# Editing a minibinder against a Roseibium DUF1801 domain-containing protein

The target is a DUF1801 domain-containing protein from Roseibium.

Target sequence: MDQEATADRQPYAEMPDPVQPVADYLSGCPAAVRKGLMDLRALGYQVAGEDARIGPLHETLKWGEPSYLTDVTRSGTTLRLAAKKTMPDTYGLFFNCRTSIAERVTDLYPNTFVFDGKRGLLFSAGRELPVEEVKACISLVLTYRLGGLF

Starting binder: QRIDLSKLNDVEADDLLERIARRRGMTEEQFKAFLKRNYGIDLDEISPVEMLYENPELVRRLMQ

This is the structural model for those sequences.
Amino acid sequence: MDQEATADRQPYAEMPDPVQPVADYLSGCPAAVRKGLMDLRALGYQVAGEDARIGPLHETLKWGEPSYLTDVTRSGTTLRLAAKKTMPDTYGLFFNCRTSIAERVTDLYPNTFVFDGKRGLLFSAGRELPVEEVKACISLVLTYRLGGLF
Amino acid sequence: QRIDLSKLNDVEADDLLERIARRRGMTEEQFKAFLKRNYGIDLDEISPVEMLYENPELVRRLMQ
């Protein structure tokens, strides 16, 4: 059995209730968008919980968008989860456009995602997420600094 | 003082824009509207890192 619980030394990500500013953001979204964002959020905490290198996520609101930082471990770059306000029924996960993340995701999954340039992946509210592929992308974001690009 | 805007990470970029907004007496929402109205920069479309990367001279002016 794989040791998933080095919890005696390592914090692991539980999925906490959203901090109040993020809860407020989500309550302002249309229901289908809110559900999609909550699903992405759950996958983020799942990825962090499954990889001890990531550690706890710092959830906050940055420039009006739910943001998830690895500021304890510094394992990755910031994950942002937000509605794409300029497109109806659209939401996404976003990351630093100057990283190689979009290129890596394209190489791994050439036909799976709709991209927002180099800064993110877009999803249609009400449709199922490709869970394993999304988790892989979230892992790339949250472990980005461990990928040897420092 | 010359900050190398091309080397700021996500957190540093967010912090820089927050400091600029605060120094100008603006809330985050006011600053987003200010950027859109005066420069056509929409922080609902691009991130702070992208804004700094694509508009370094504007950012330096706003820091003054």

All structures and binding outcomes here are computed predictions, not laboratory measurements.

## Trial 1: Glu28Ala + Pro48Glu

Q: What does Glu28Ala + Pro48Glu, in binder helices 2 and 3, do to the starting design?

A: The predicted effect is strongly negative. Both original residues lie against target Trp63, and Glu28 hydrogen-bonds to its backbone. The edited binder cannot be placed reliably. Disrupted packing around Trp63 is a plausible cause, but neither edit can be singled out.

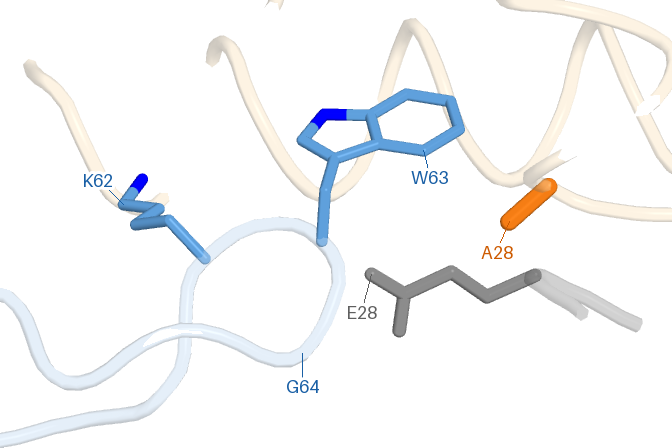
Glu28Ala is shown with the old side chain gray, the new one orange, and target Lys62, Trp63 and Gly64 blue. The close-ups each come from a single predicted structure, whose polar contacts are dashed; a bond that most other predictions lack is treated as absent in the text.

## Trial 2: Tyr53Gln + Arg60Tyr

Q: How does Tyr53Gln + Arg60Tyr, in helices 3 and 4, fare?

A: It underperforms the starting design in silico. Gln53 keeps tyrosine's contact with target Arg98 and adds a hydrogen bond, while position 60 makes no lasting contact either way. Elsewhere, binder Asp10 stops packing against target Asn96 and binder Asp14 loses its salt bridge to target Arg80, which may outweigh the new bond.

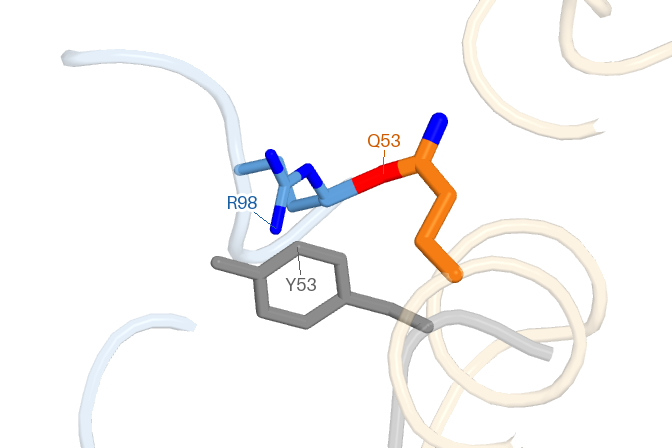
Tyr53Gln appears beside target Arg98.

## Trial 3: Ser47Gln

Q: What follows from Ser47Gln, in the loop before helix 3?

A: The edit is predicted to boost binding and becomes the running best. Serine only grazes target Arg119. Glutamine rests against target Cys97 and Arg119 and hydrogen-bonds to the backbone of Phe95 and Cys97. Its longer reach and polar amide apparently outweigh some contacts lost by binder Asp10.

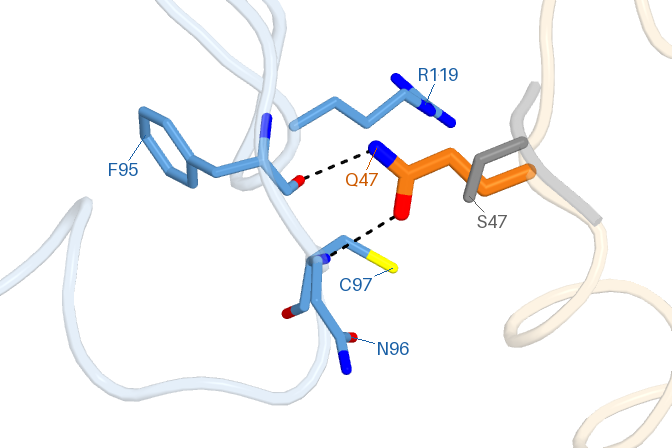
Ser47Gln is shown with target Phe95, Cys97 and Arg119.

## Trial 4: Asp14Glu

Q: Asp14Glu lengthens an acid in helix 1. What results?

A: There is a large predicted loss. The salt bridge to target Arg80 survives, but contact with target Lys62 goes, and a hydrogen bond to target Trp63 gives way to packing. Since the charge is unchanged, the carboxylate's exact placement probably matters.

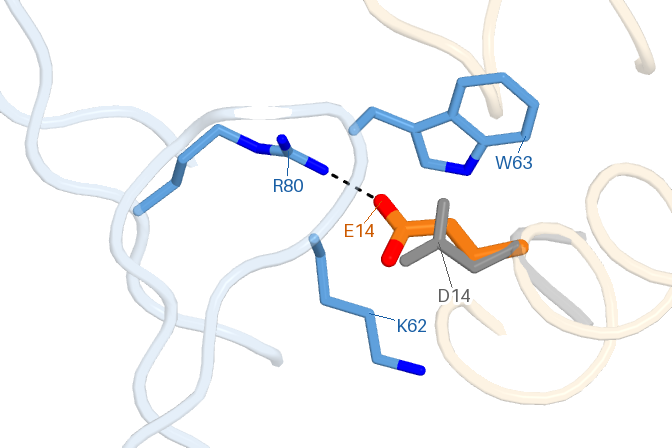
Asp14Glu appears with target Lys62, Trp63 and Arg80.

## Trial 5: Lys32Arg

Q: How does Lys32Arg, in helix 2, affect the complex?

A: It is predicted to destabilize the complex greatly. Lysine leans on target Trp63, despite the nearby positive charge of target Lys85. Arginine trades that packing for a hydrogen bond to the Trp63 backbone, and binder Gln47 stops packing against target Cys97. Other contacts form, so the size of the loss is not fully explained.

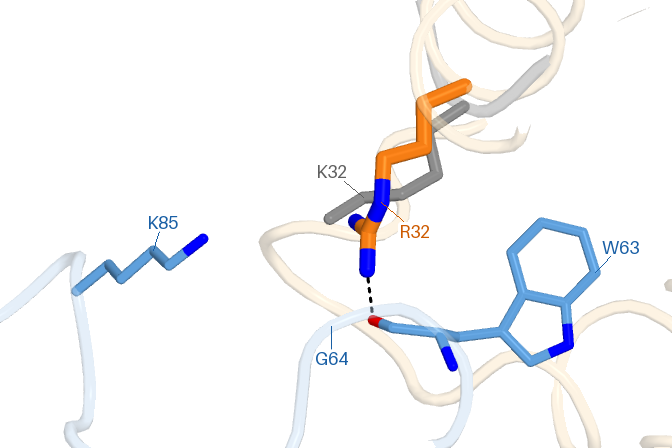
Lys32Arg is shown near target Trp63 and Lys85.

## Trial 6: Gln47Gly

Q: What happens when Gln47Gly removes this loop side chain?

A: The edit is predicted to diminish binding. Glycine merely brushes target Arg119, and glutamine's bonds to the backbone of target Phe95 and Cys97 vanish, the likely cause. Binder Asp44 also loses its salt bridge to target Lys85.

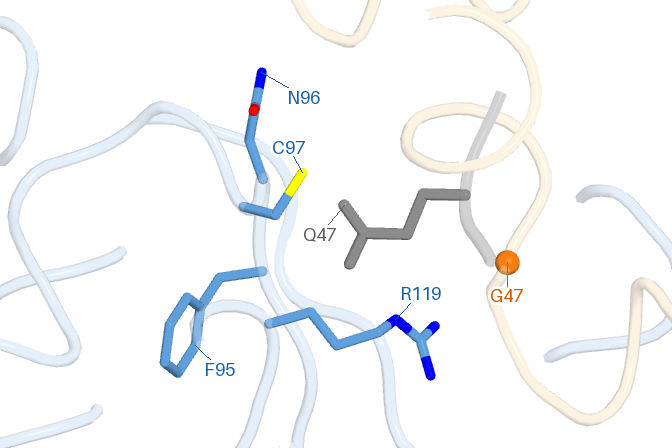
Gln47Gly appears with target Phe95, Cys97 and Arg119.

## Trial 7: Phe31Leu

Q: How does Phe31Leu, in helix 2, compare with the running best?

A: It underperforms badly in silico. Phe31 sits against target Trp63, and with leucine no dependable binding arrangement emerges. A smaller, branched side chain may be unable to replace the aromatic ring against tryptophan.

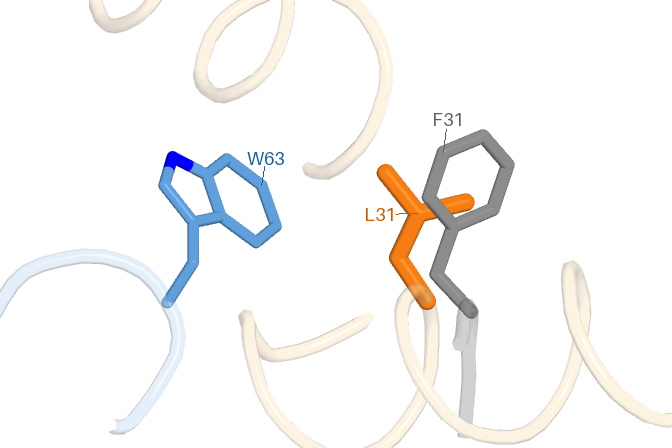
Phe31Leu is shown beside target Trp63.

## Trial 8: Asp10His

Q: What is the effect of Asp10His, in helix 1?

A: The predicted effect is sharply negative. Asp10 hydrogen-bonds to target Thr77 and Thr78 and touches target Asn96. With histidine, the binder's position is uncertain. A bulkier, mostly neutral ring probably cannot reproduce the carboxylate's bonds to this polar loop.

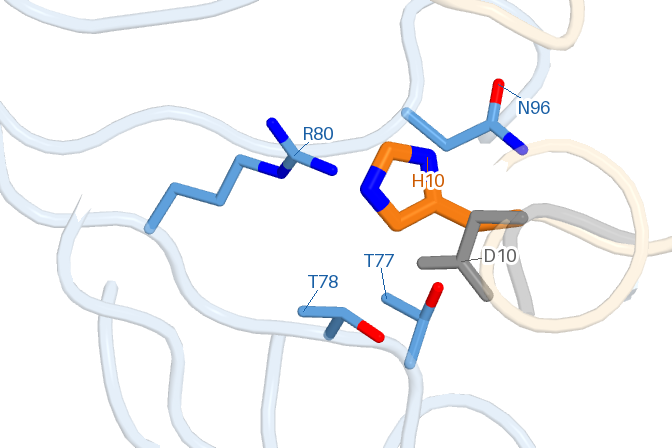
Asp10His appears with target Thr77, Thr78 and Asn96.

## Trial 9: Glu28Tyr

Q: Glu28Tyr adds an aromatic ring to helix 2. How does it fare?

A: A large predicted loss follows. In the running best, Glu28 lies along target Trp63 and hydrogen-bonds to the backbone of Trp63 and Gly64. Tyrosine yields no reliable complex, as with the earlier pair containing alanine, suggesting that this backbone suits a carboxylate partner.

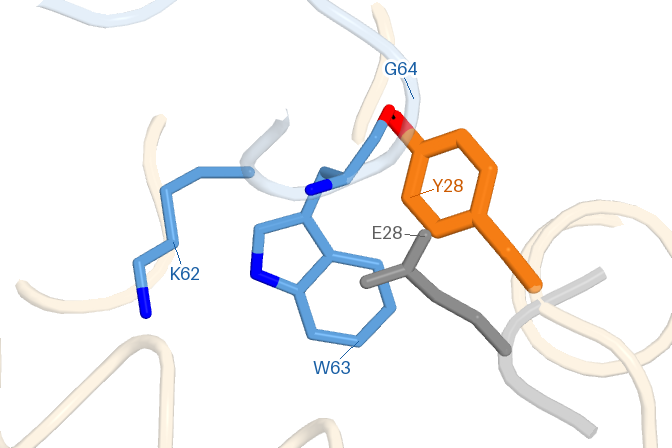
Glu28Tyr is shown with target Trp63 and Gly64.

## Trial 10: Glu50Asp

Q: What comes of shortening a helix 3 acid with Glu50Asp?

A: It is predicted to diminish binding severely. Glu50 touches target Cys97 and forms a salt bridge with target Arg119. Aspartate bonds to the Cys97 backbone but seems too short to reach Arg119. It may also compete with binder Gln47, which loses its bonds to the target backbone.

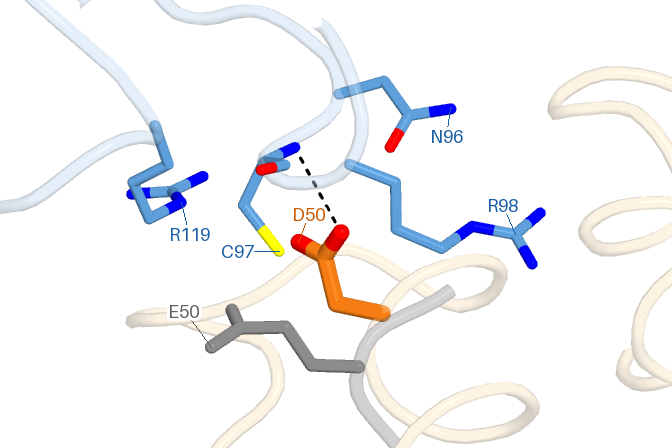
Glu50Asp appears near target Cys97 and Arg119.

## Trial 11: Gln47Tyr

Q: What does Gln47Tyr do in the loop?

A: It is predicted to destabilize the complex markedly. No trustworthy placement is found, so its contacts are unknown. The rigid ring may not fit where glutamine's amide meets the backbone of target Phe95 and Cys97.

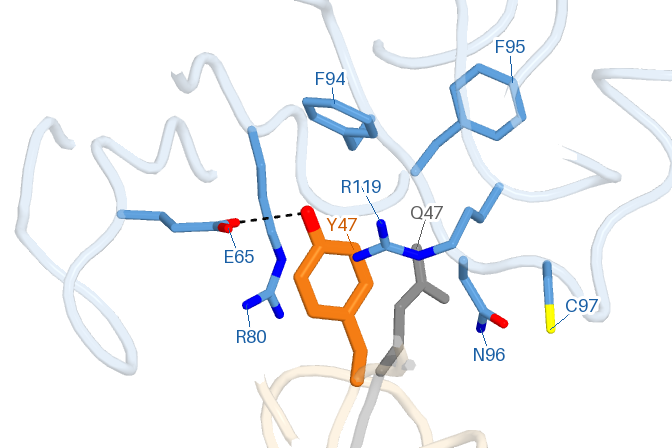
Gln47Tyr is shown with target Arg80, Phe95, Cys97 and Arg119.

## Trial 12: Tyr53Val

Q: How does Tyr53Val, in helix 3, perform?

A: It outperforms the running best in silico and is carried forward with Ser47Gln. Valine, like tyrosine, rests against target Arg98. Binder Lys32 gains a hydrogen bond to the target Trp63 backbone, while binder Asp14 and Asp15 lose contact with target Lys62. These shifts do not clearly explain the gain.

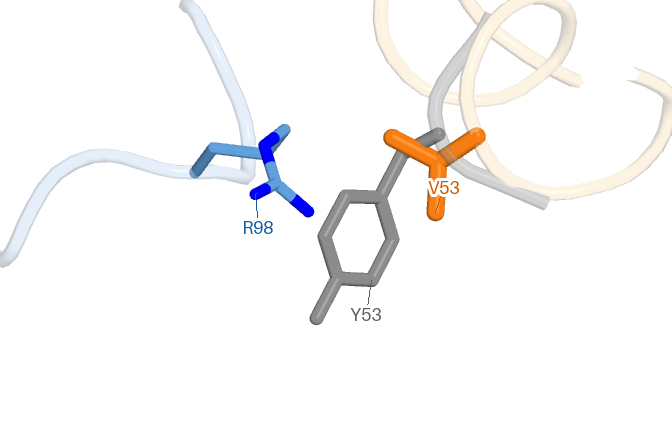
Tyr53Val appears beside target Arg98.

## Trial 13: Asp44Arg

Q: Asp44Arg reverses a charge in the loop before helix 3. What results?

A: The predicted loss is large. Asp44 sits near the like charge of target Glu65 but forms a salt bridge with target Lys85. Arginine leaves the binding arrangement unresolved, perhaps because repulsion from Lys85 outweighs any attraction to Glu65.

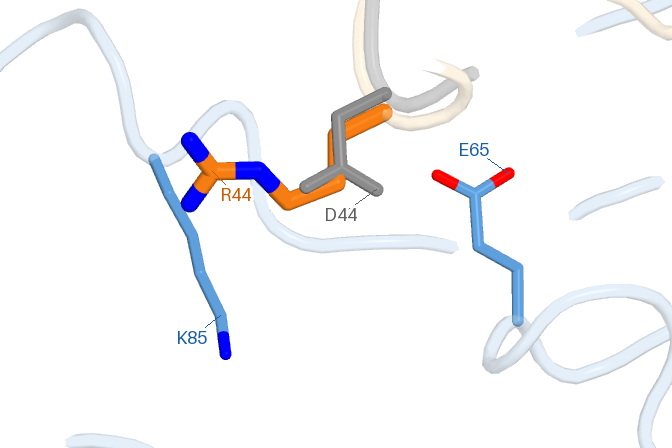
Asp44Arg is shown with target Glu65 and Lys85.

## Trial 14: Pro48Met

Q: What is the effect of Pro48Met, at the start of helix 3?

A: The predicted effect is strongly negative. Pro48 nestles against target Trp63, and the methionine variant cannot be positioned with confidence. The earlier pair containing glutamate behaves similarly, so proline's compact, rigid ring may be what suits this spot.

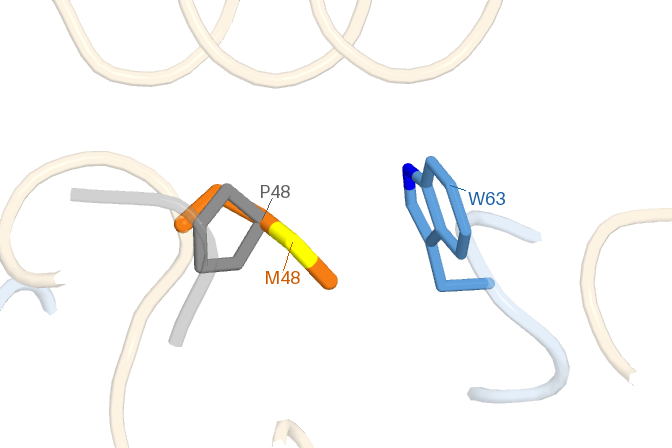
Pro48Met appears beside target Trp63.

## Trial 15: Gln30Glu

Q: What does adding a charge to helix 2 with Gln30Glu do?

A: Predicted binding is essentially unchanged, and the edit is not kept. Neither residue steadily touches the target, which fits a neutral result, although binder Asp44 loses its salt bridge to target Lys85.

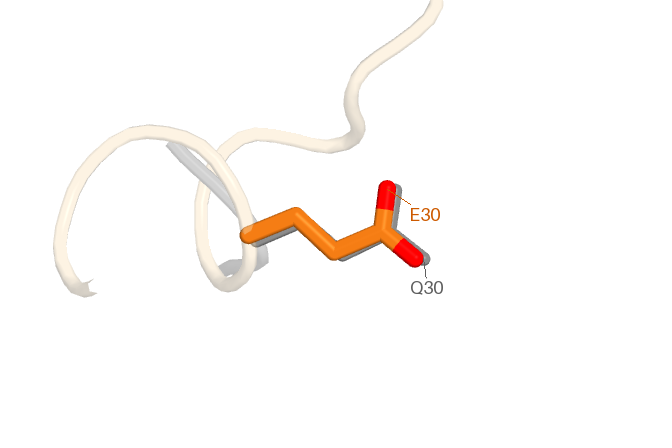
Gln30Glu is shown with no target residue close enough to draw.

## Trial 16: Asn9Asp + Arg60Tyr

Q: How does Asn9Asp + Arg60Tyr, just before helix 1 and in helix 4, fare?

A: The pair brings a predicted gain, and both edits join the running best. Asn9 only skims target Asn96 and Arg145, whereas the negative Asp9 forms a salt bridge with Arg145. Position 60 still has no lasting target contact. The bridge is a plausible explanation, but neither edit is tested alone.

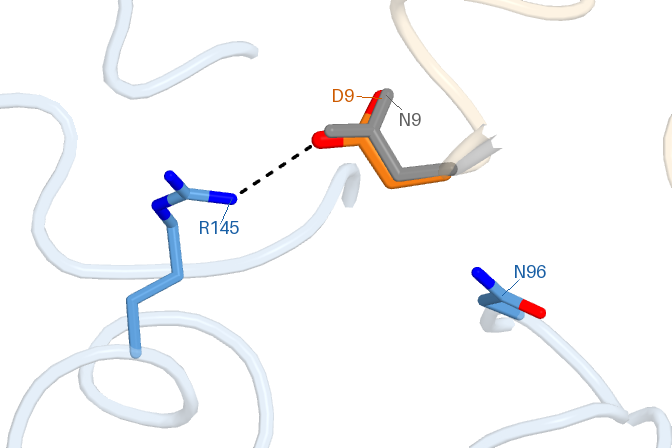
Asn9Asp appears with target Asn96 and Arg145.

## Trial 17: Gln47Leu

Q: What happens when Gln47Leu makes this loop position nonpolar?

A: The edit is predicted to diminish binding greatly. Leucine settles against target Arg80 and Phe95 but cannot make glutamine's hydrogen bonds to the target backbone. Binder Asp14 also loses its bond to target Trp63. Together with serine, glycine and tyrosine, this suggests that the position needs both reach and a flexible polar tip.

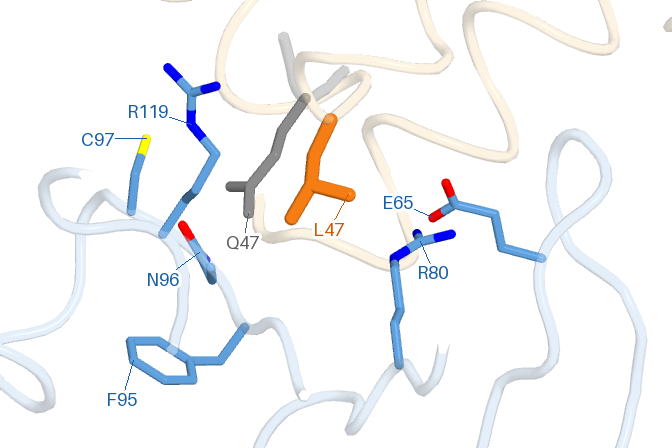
Gln47Leu is shown with target Arg80, Phe95 and Cys97.

## The resulting design and what the target favors

The overall best carries Asn9Asp + Ser47Gln + Tyr53Val + Arg60Tyr and far outperforms the starting design in silico.

Final binder: QRIDLSKLDDVEADDLLERIARRRGMTEEQFKAFLKRNYGIDLDEIQPVEMLVENPELVYRLMQ

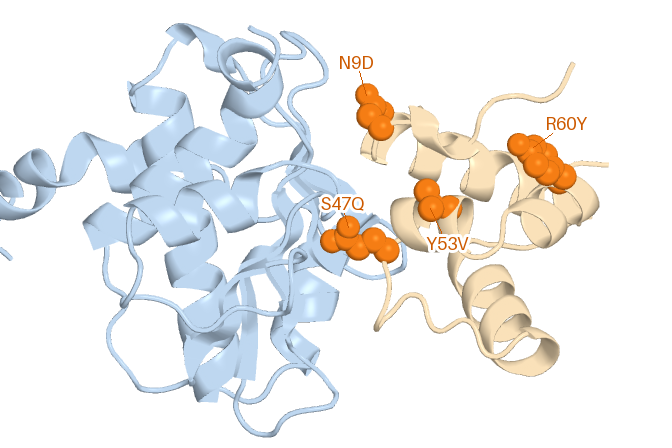
The whole final complex shows the target in pale blue, the binder in pale orange and the changed side chains as orange spheres.

The predictions favor a binder that surrounds target Trp63 with Leu17, Glu18, Glu28, Phe31, Lys32, Leu43 and Pro48. Among those tested, they prefer glutamate at 28 to bond the target backbone, an aromatic ring at 31, lysine at 32 and compact proline at 48. Along target Phe95 to Arg98, they favor a glutamine amide at binder position 47 and valine at 53, with Val49 packing alongside.

Binder acids meet the target's basic residues in the modelled complex: Asp9 pairs with Arg145, Asp14 with Arg80, Glu18 with Lys62, Asp44 with Lys85, Glu45 with Lys84 and Glu50 with Arg119. Binder Asp10 adds hydrogen bonds to target Thr77 and Thr78.

The predictions argue against changing acid length at 14 or 50, reversing the charge at 44, placing rings at 10, 28 or 47, or making position 47 tiny or nonpolar. At this interface, even conservative swaps can carry large predicted losses.